Client: The target is a DUF2922 domain-containing protein from Staphylococcus kloosii, possibly just one domain of it: MTQTLELTFTNDLKKPLKLQLSKIEHDVDATKVRNSMAALIDLDILRISKSKPTQVQSAHLIDKTIRTLFDVSTTPN

The starting binder is a nanobody, numbered sequentially rather than by an antibody scheme: QVQLQESGGGLVQAGGSLRLSCAASGNTSSILFTGWYRQAPGKEREFVAAIFINGYTHYADSVKGRFTISRDNAKNTVYLQMNSLKPEDTAVYYCASDGGAYWGQGTQVTVSS

A model of the two together, with the target as the first chain:
């Protein structure tokens, strides 16, 4: 099961800018994530779609579950 | 909580190479990114490079193409490979977790002309 941490910032025009961190294999703390996002803004090192994030908006941990309905590559006999 | 220890600094001639290490101990599982920063005498600390838990990297413009940040998760160690060193790279280099929640003590890099 793959978890993705999606960080959403806004720029000075209040447009959302998203950064996805894939393959998160441990628990994340909401307060620590928020503080880290603020630190990334202060460092001024991120450019997302050539745009500079200036505010923290949200963070989501995305969890995806697959239930196989069929898979013809399987050879049950 | 988290302790960071830098090593690998030293004196090197311009054009030379060094590899810095940042060994982390303690509760390291929640670190989202680890970065290298440097401070020359009389100047403010500046960002050098960062590596995120998913492997993404980011570099300051002044070091792109010359420095490489990497990570060994088995050793909880982040590396900074510094190639084509210049006298202006002379500084104390610090590693930090999550932009400054925890700092190492620093390691001196001196590049002579």

Where does it sit?

Consultant: The site spans target helix residues K32, V33, S36, A39, L40 and L43, strand residues L5, L19, Q20 and L21, and loop residues S22, I24, H26, I45 and L46. The binder's CDR1 and framework Y37 meet the helical part, CDR2 lies mainly around target L21, and binder F47 and H58 touch target I45. All structures and outcomes here are computed, not measured.

Client: What does Y56L+Y102L do to the binder?

Consultant: The ranking hardly moves. Y56 in CDR2 only grazes target Q20 and L21, and leucine still grazes L21. Position 102 in CDR3 loses a faint touch on target K32. Neither ring seems to contribute much, and the starting design stays.

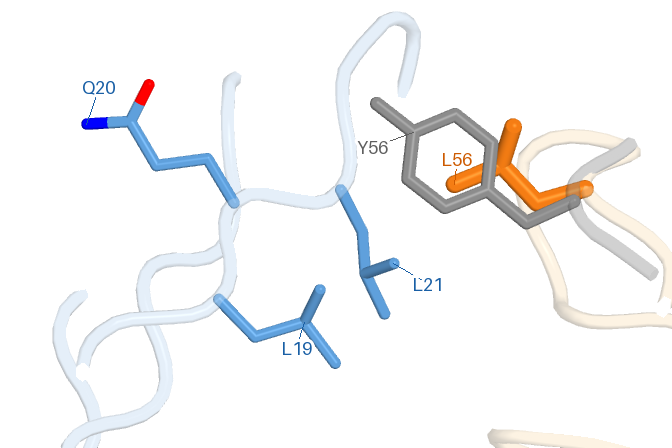
Y56L near target L19, Q20 and L21, with the old side chain gray, the new one orange and target residues blue. In every panel, a dashed line is a polar contact in that particular model; the text counts only contacts that most of the models share.

Client: And S30V+D98W?

Consultant: This mutant ranks lower and has no reliable pose. S30 in CDR1 hydrogen-bonds to target K32, which valine's side chain cannot do, while bulky tryptophan replaces an acid near that lysine in CDR3. Either could be responsible.

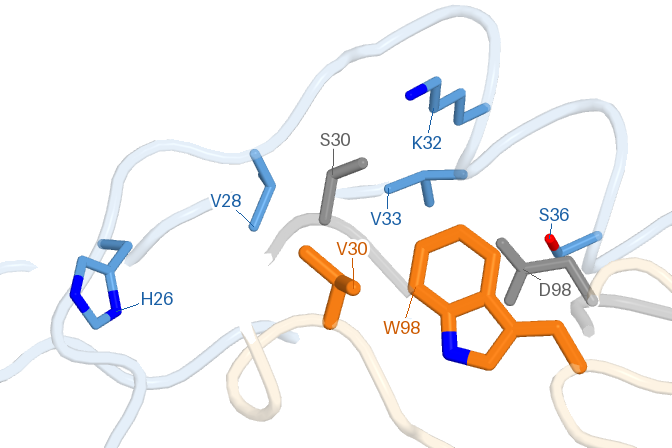
S30V+D98W with target H26, K32, V33 and S36.

Client: What about H58N?

Consultant: The modelled interface is essentially unchanged, so H58 stays. Asparagine keeps this CDR2 position's hydrogen bond to the backbone of target I45 but loses the packing against that residue, apparently at little cost.

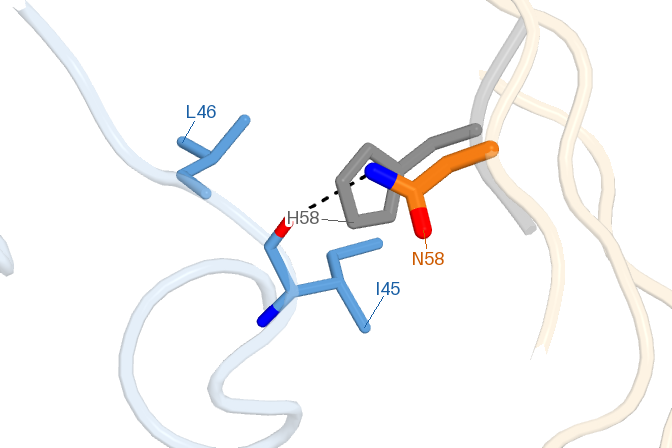
H58N beside target I45 and L46.

Client: How does N54D+Y56Q fare?

Consultant: It ranks far higher and becomes the best design so far. In CDR2, D54 keeps the contact with target L21, adds packing on S22 and hydrogen-bonds to its backbone. Q56 replaces tyrosine's glancing touch with a hydrogen bond to the backbone of target Q20, and binder F52 gains target L19. Polar groups pairing with exposed backbone plausibly explain the gain, though the mutations share the credit.

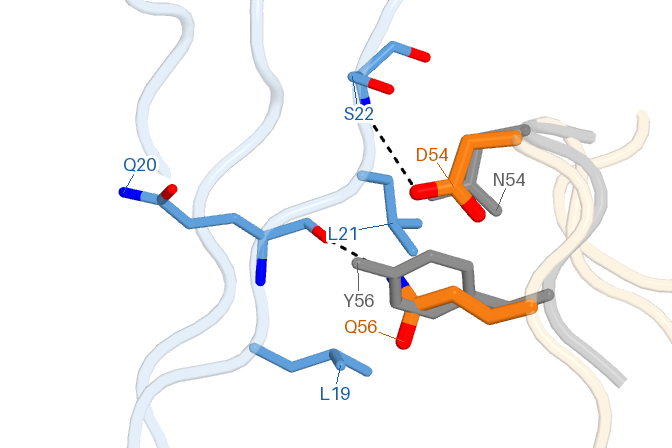
N54D+Y56Q along target L19, Q20, L21 and S22.

Client: On that design, what does L32M do?

Consultant: The modelled interface deteriorates. Methionine in CDR1 keeps leucine's contact with target V33 and also reaches S36, so lost contacts are not the explanation. Branched, less flexible leucine may simply fit better.

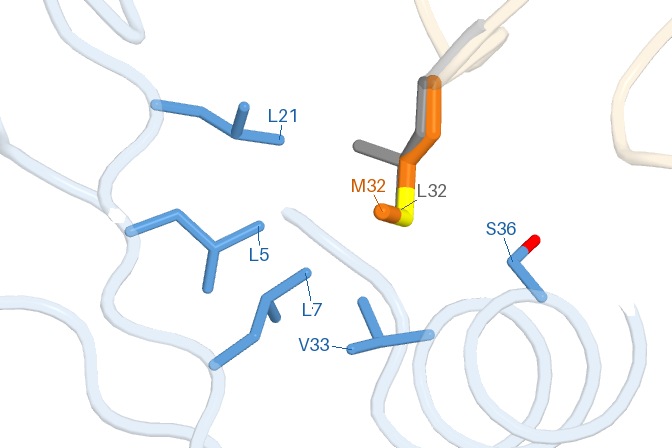
L32M among target L5, V33 and S36.

Client: And F33L?

Consultant: It ranks lower. The CDR1 phenylalanine spans target L40 and L43, whereas leucine reaches only L40. Being hydrophobic seems insufficient here without the ring's reach.

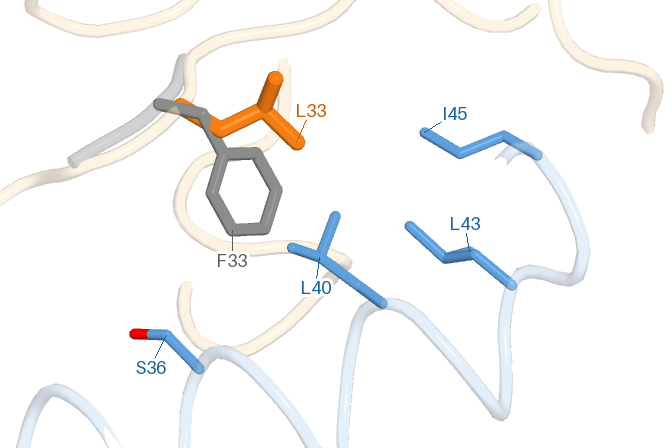
F33L facing target L40, L43 and I45.

Client: What happens with A50M+Q56F?

Consultant: The mutant falls below the best design so far. A50 in CDR2 just brushes target I45, and methionine packs against both L40 and I45. However, F56 gives up the hydrogen bond to target Q20 and finds no stable contact, which may outweigh the added packing.

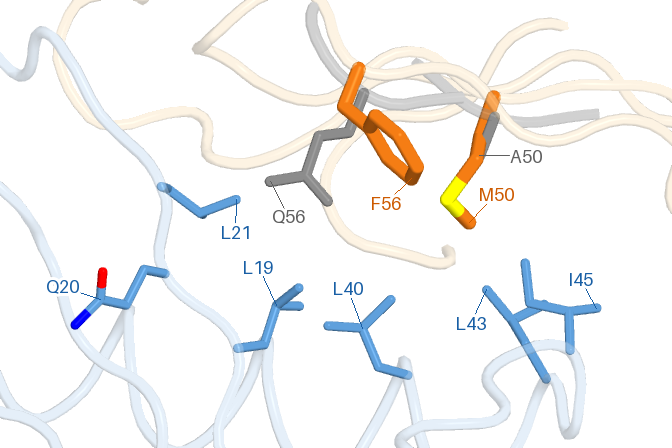
A50M+Q56F with target Q20, L40 and I45.

Client: What about D54N+H58E?

Consultant: The modelled interface deteriorates. N54 still lies against target L21 and S22 but loses the backbone hydrogen bond. H58, which in the best design so far rests on target L46, becomes a glutamate that only skims I45 and L46. Binder F52 also loses target L19. The missing bond and a charge beside hydrophobic residues are both plausible causes.

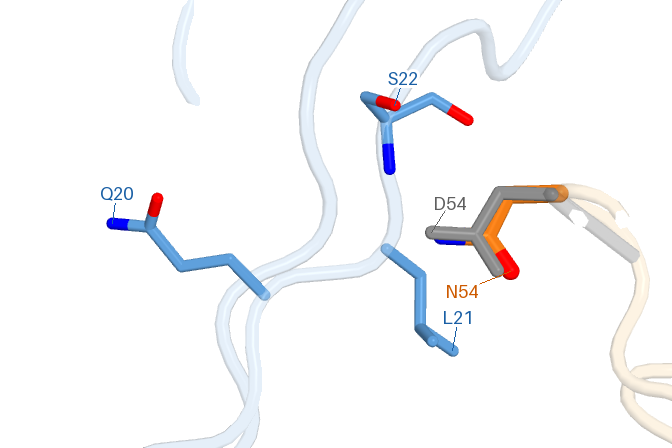
D54N beside target Q20, L21 and S22.

Client: And F33K?

Consultant: It ranks far lower, with no dependable pose. Lysine replaces the ring covering target L40 and L43, and burying a charge against those leucines is probably costly.

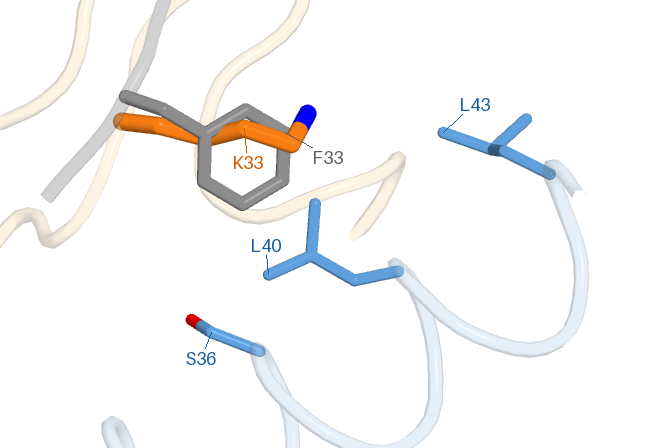
F33K near target S36, L40 and L43.

Client: How does S30G+L32E compare?

Consultant: It ranks lower. Glycine loses serine's hydrogen bond to target K32. E32 hydrogen-bonds to and packs against target H26, but leaves V33. The new polar contact apparently does not make up for what the pair gives up.

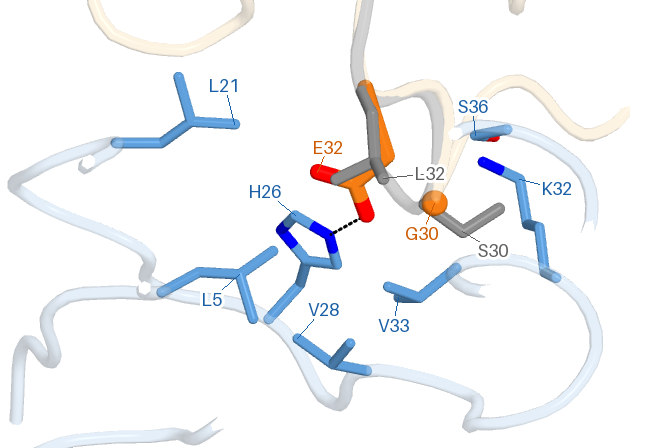
S30G+L32E with target H26, K32 and V33.

Client: What does H58L do?

Consultant: The modelled interface improves, making this the best design so far. Histidine's packing on target L46 gives way to leucine's on I45. A nonpolar side chain probably suits this hydrophobic loop better than the polar ones.

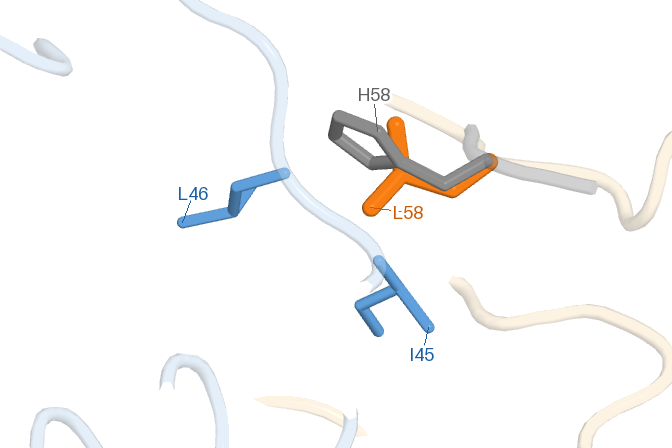
H58L beside target I45 and L46.

Client: And Q56Y+L58D on top of that?

Consultant: The ranking drops sharply, and no trustworthy pose emerges. Tyrosine removes the glutamine that bonds to target Q20, and aspartate puts a charge where leucine meets target I45. Their effects cannot be separated.

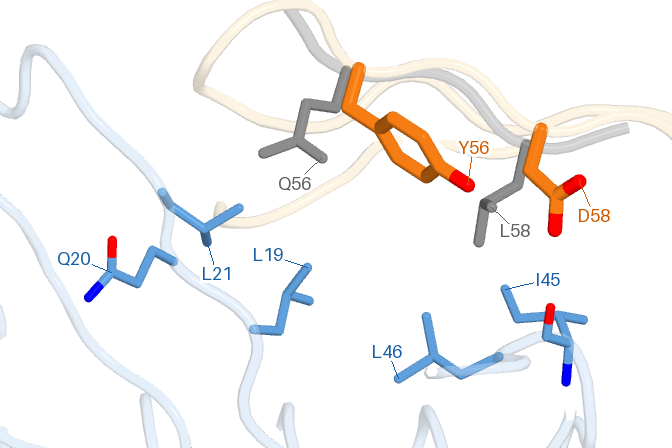
Q56Y+L58D with target Q20, I45 and L46.

Client: What about S29H+Q56W?

Consultant: This mutant ranks lower. H29 in CDR1 turns a light touch on target H26 into packing, and W56 lies against target L19 and L46. But the hydrogen bond to Q20 disappears and binder F52 loses L19, so the tryptophan may be displacing a useful contact.

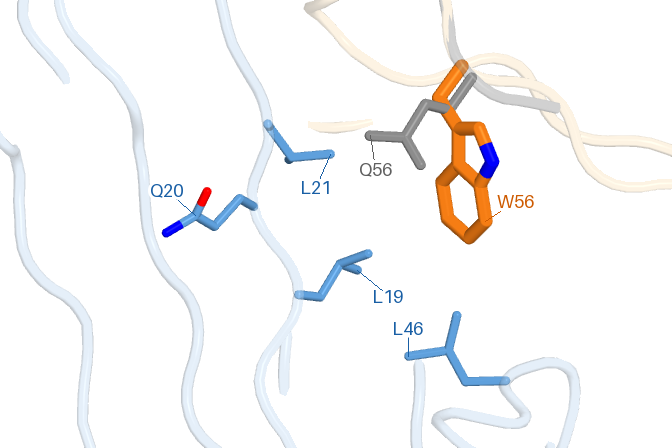
Q56W among target L19, Q20 and L46.

Client: And I53V?

Consultant: It ranks about level, so the best design so far stands. Both side chains pack on target L21 from CDR2, suggesting that isoleucine's extra carbon adds little.

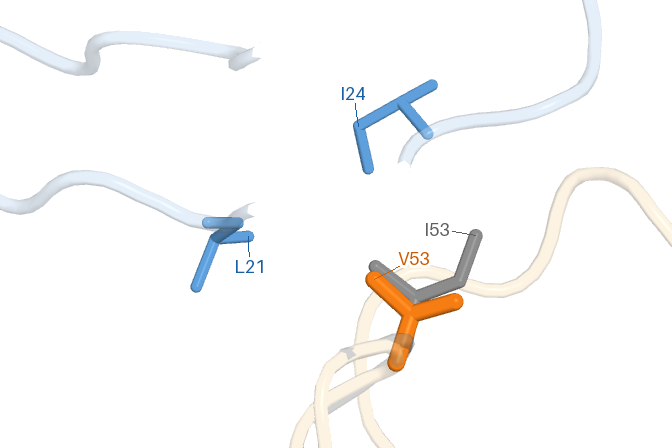
I53V near target L21 and I24.

Client: What about I53V+A101E?

Consultant: The modelled interface improves, and both mutations are carried forward. V53 keeps the contact with target L21. In CDR3, A101 has no lasting contact, whereas E101 packs against target K32 and forms a salt bridge with it, although binder S30 loses its hydrogen bond to that lysine. Since I53V alone is neutral, the glutamate is the likely source of the gain.

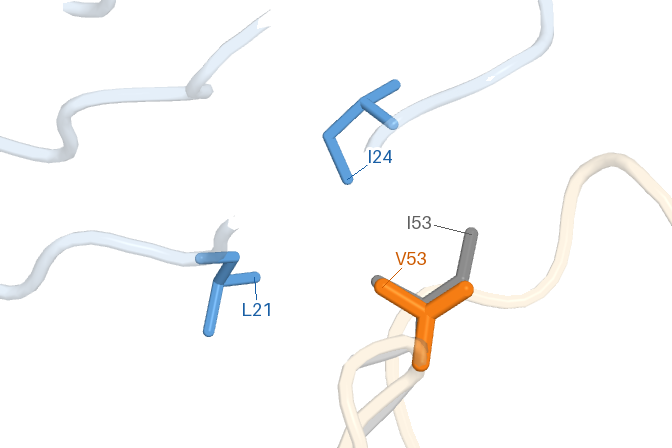
I53V with target L21 and I24.

Client: How does S30R+F33Y fare?

Consultant: It ranks far lower. Position 30 goes from brushing target K32 to brushing D27 and D29. Y33 keeps target L40 but loses L43, which binder F47 picks up, and binder L32 loses target L5. The added hydroxyl may disturb the hydrophobic patch, though arginine could also contribute.

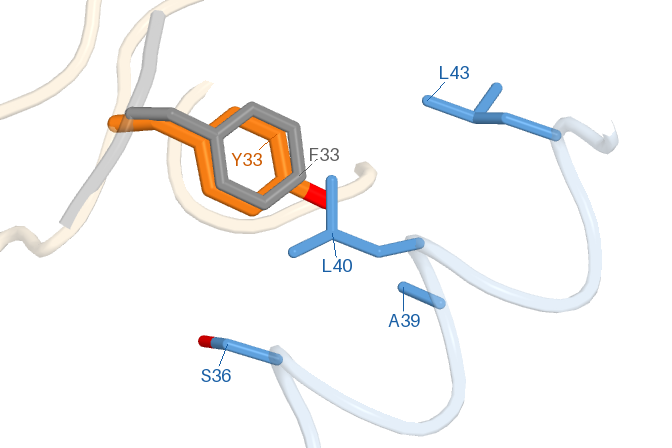
F33Y facing target A39, L40 and L43.

Client: And I31M+G99E?

Consultant: The modelled interface deteriorates greatly. M31 in CDR1 loses a faint contact with target K32. G99 in CDR3 lies lightly against target A39 and L43, while E99 forms a salt bridge with K32 as binder E101 loses its own. The bridge is merely traded, and replacing glycine may also strain the loop.

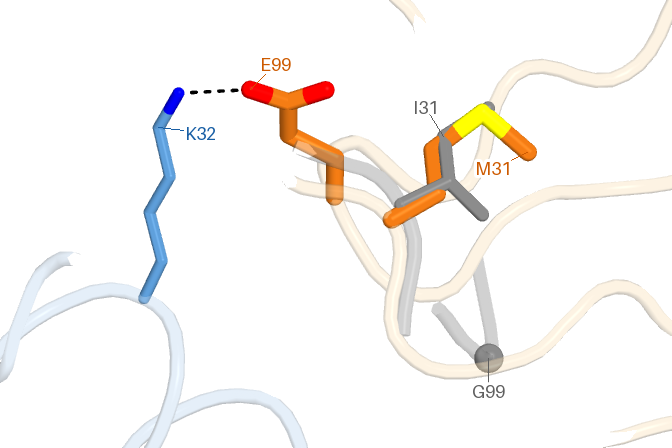
I31M+G99E near target K32, with the old binder laid onto the new pose.

Client: What does Q56L+D98H do?

Consultant: It ranks far lower and yields no convincing pose. In the best design so far, D98 packs on target K32 and S36, forming a salt bridge with the first and a hydrogen bond with the second. Histidine removes that negative charge, and leucine cannot make Q56's bond to target Q20. Either loss could matter.

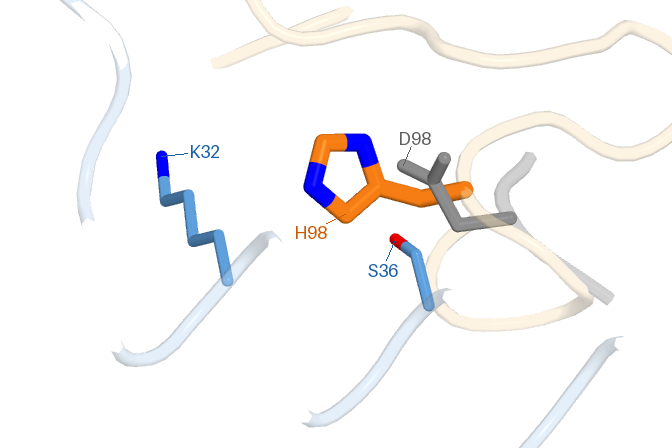
D98H beside target K32 and S36.

Client: Which design is best overall?

Consultant: The one carrying I53V+N54D+Y56Q+H58L+A101E. It ranks far higher than the start, and its predicted interface is confident: QVQLQESGGGLVQAGGSLRLSCAASGNTSSILFTGWYRQAPGKEREFVAAIFVDGQTLYADSVKGRFTISRDNAKNTVYLQMNSLKPEDTAVYYCASDGGEYWGQGTQVTVSS

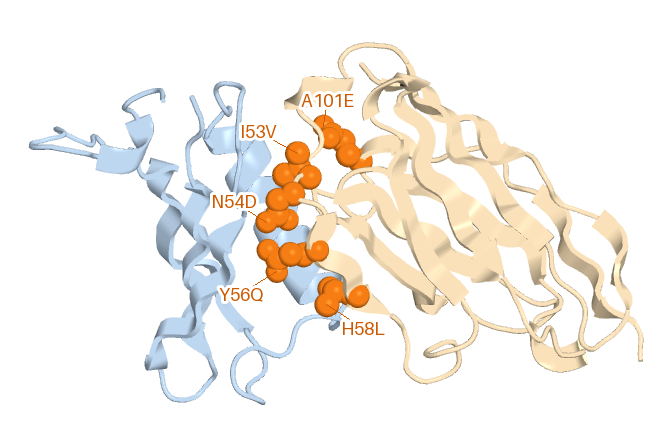
The whole final complex, with the target pale blue, the binder pale orange and side chains that differ from the start as orange spheres.

Client: So what does this target want from a binder?

Consultant: The predictions favor a hydrophobic center with well-placed polar partners around it. Binder F33 covers target L40 and L43, F52 spans L19, L21 and L40, and leucine at 32 meets L5 and V33. Framework Y37 and F47 add packing on target L43 and I45, though they and F52 are never varied. Leucine is favored at binder position 58, against I45, while 53 accepts valine or isoleucine.

At the edges, the predictions favor binder D54 and Q56, bonding to the backbone of target S22 and Q20, and acids at 98 and 101, pairing with target K32. Much of that evidence comes from paired mutations.

They disfavor leucine or lysine at 33 and methionine at 32. Less certainly, they argue against tyrosine at 33, acids at 32 or 58, hydrophobic replacements for Q56, loss of D98, and another acid at 99 competing for K32. Extra contacts alone do not make a design rank higher.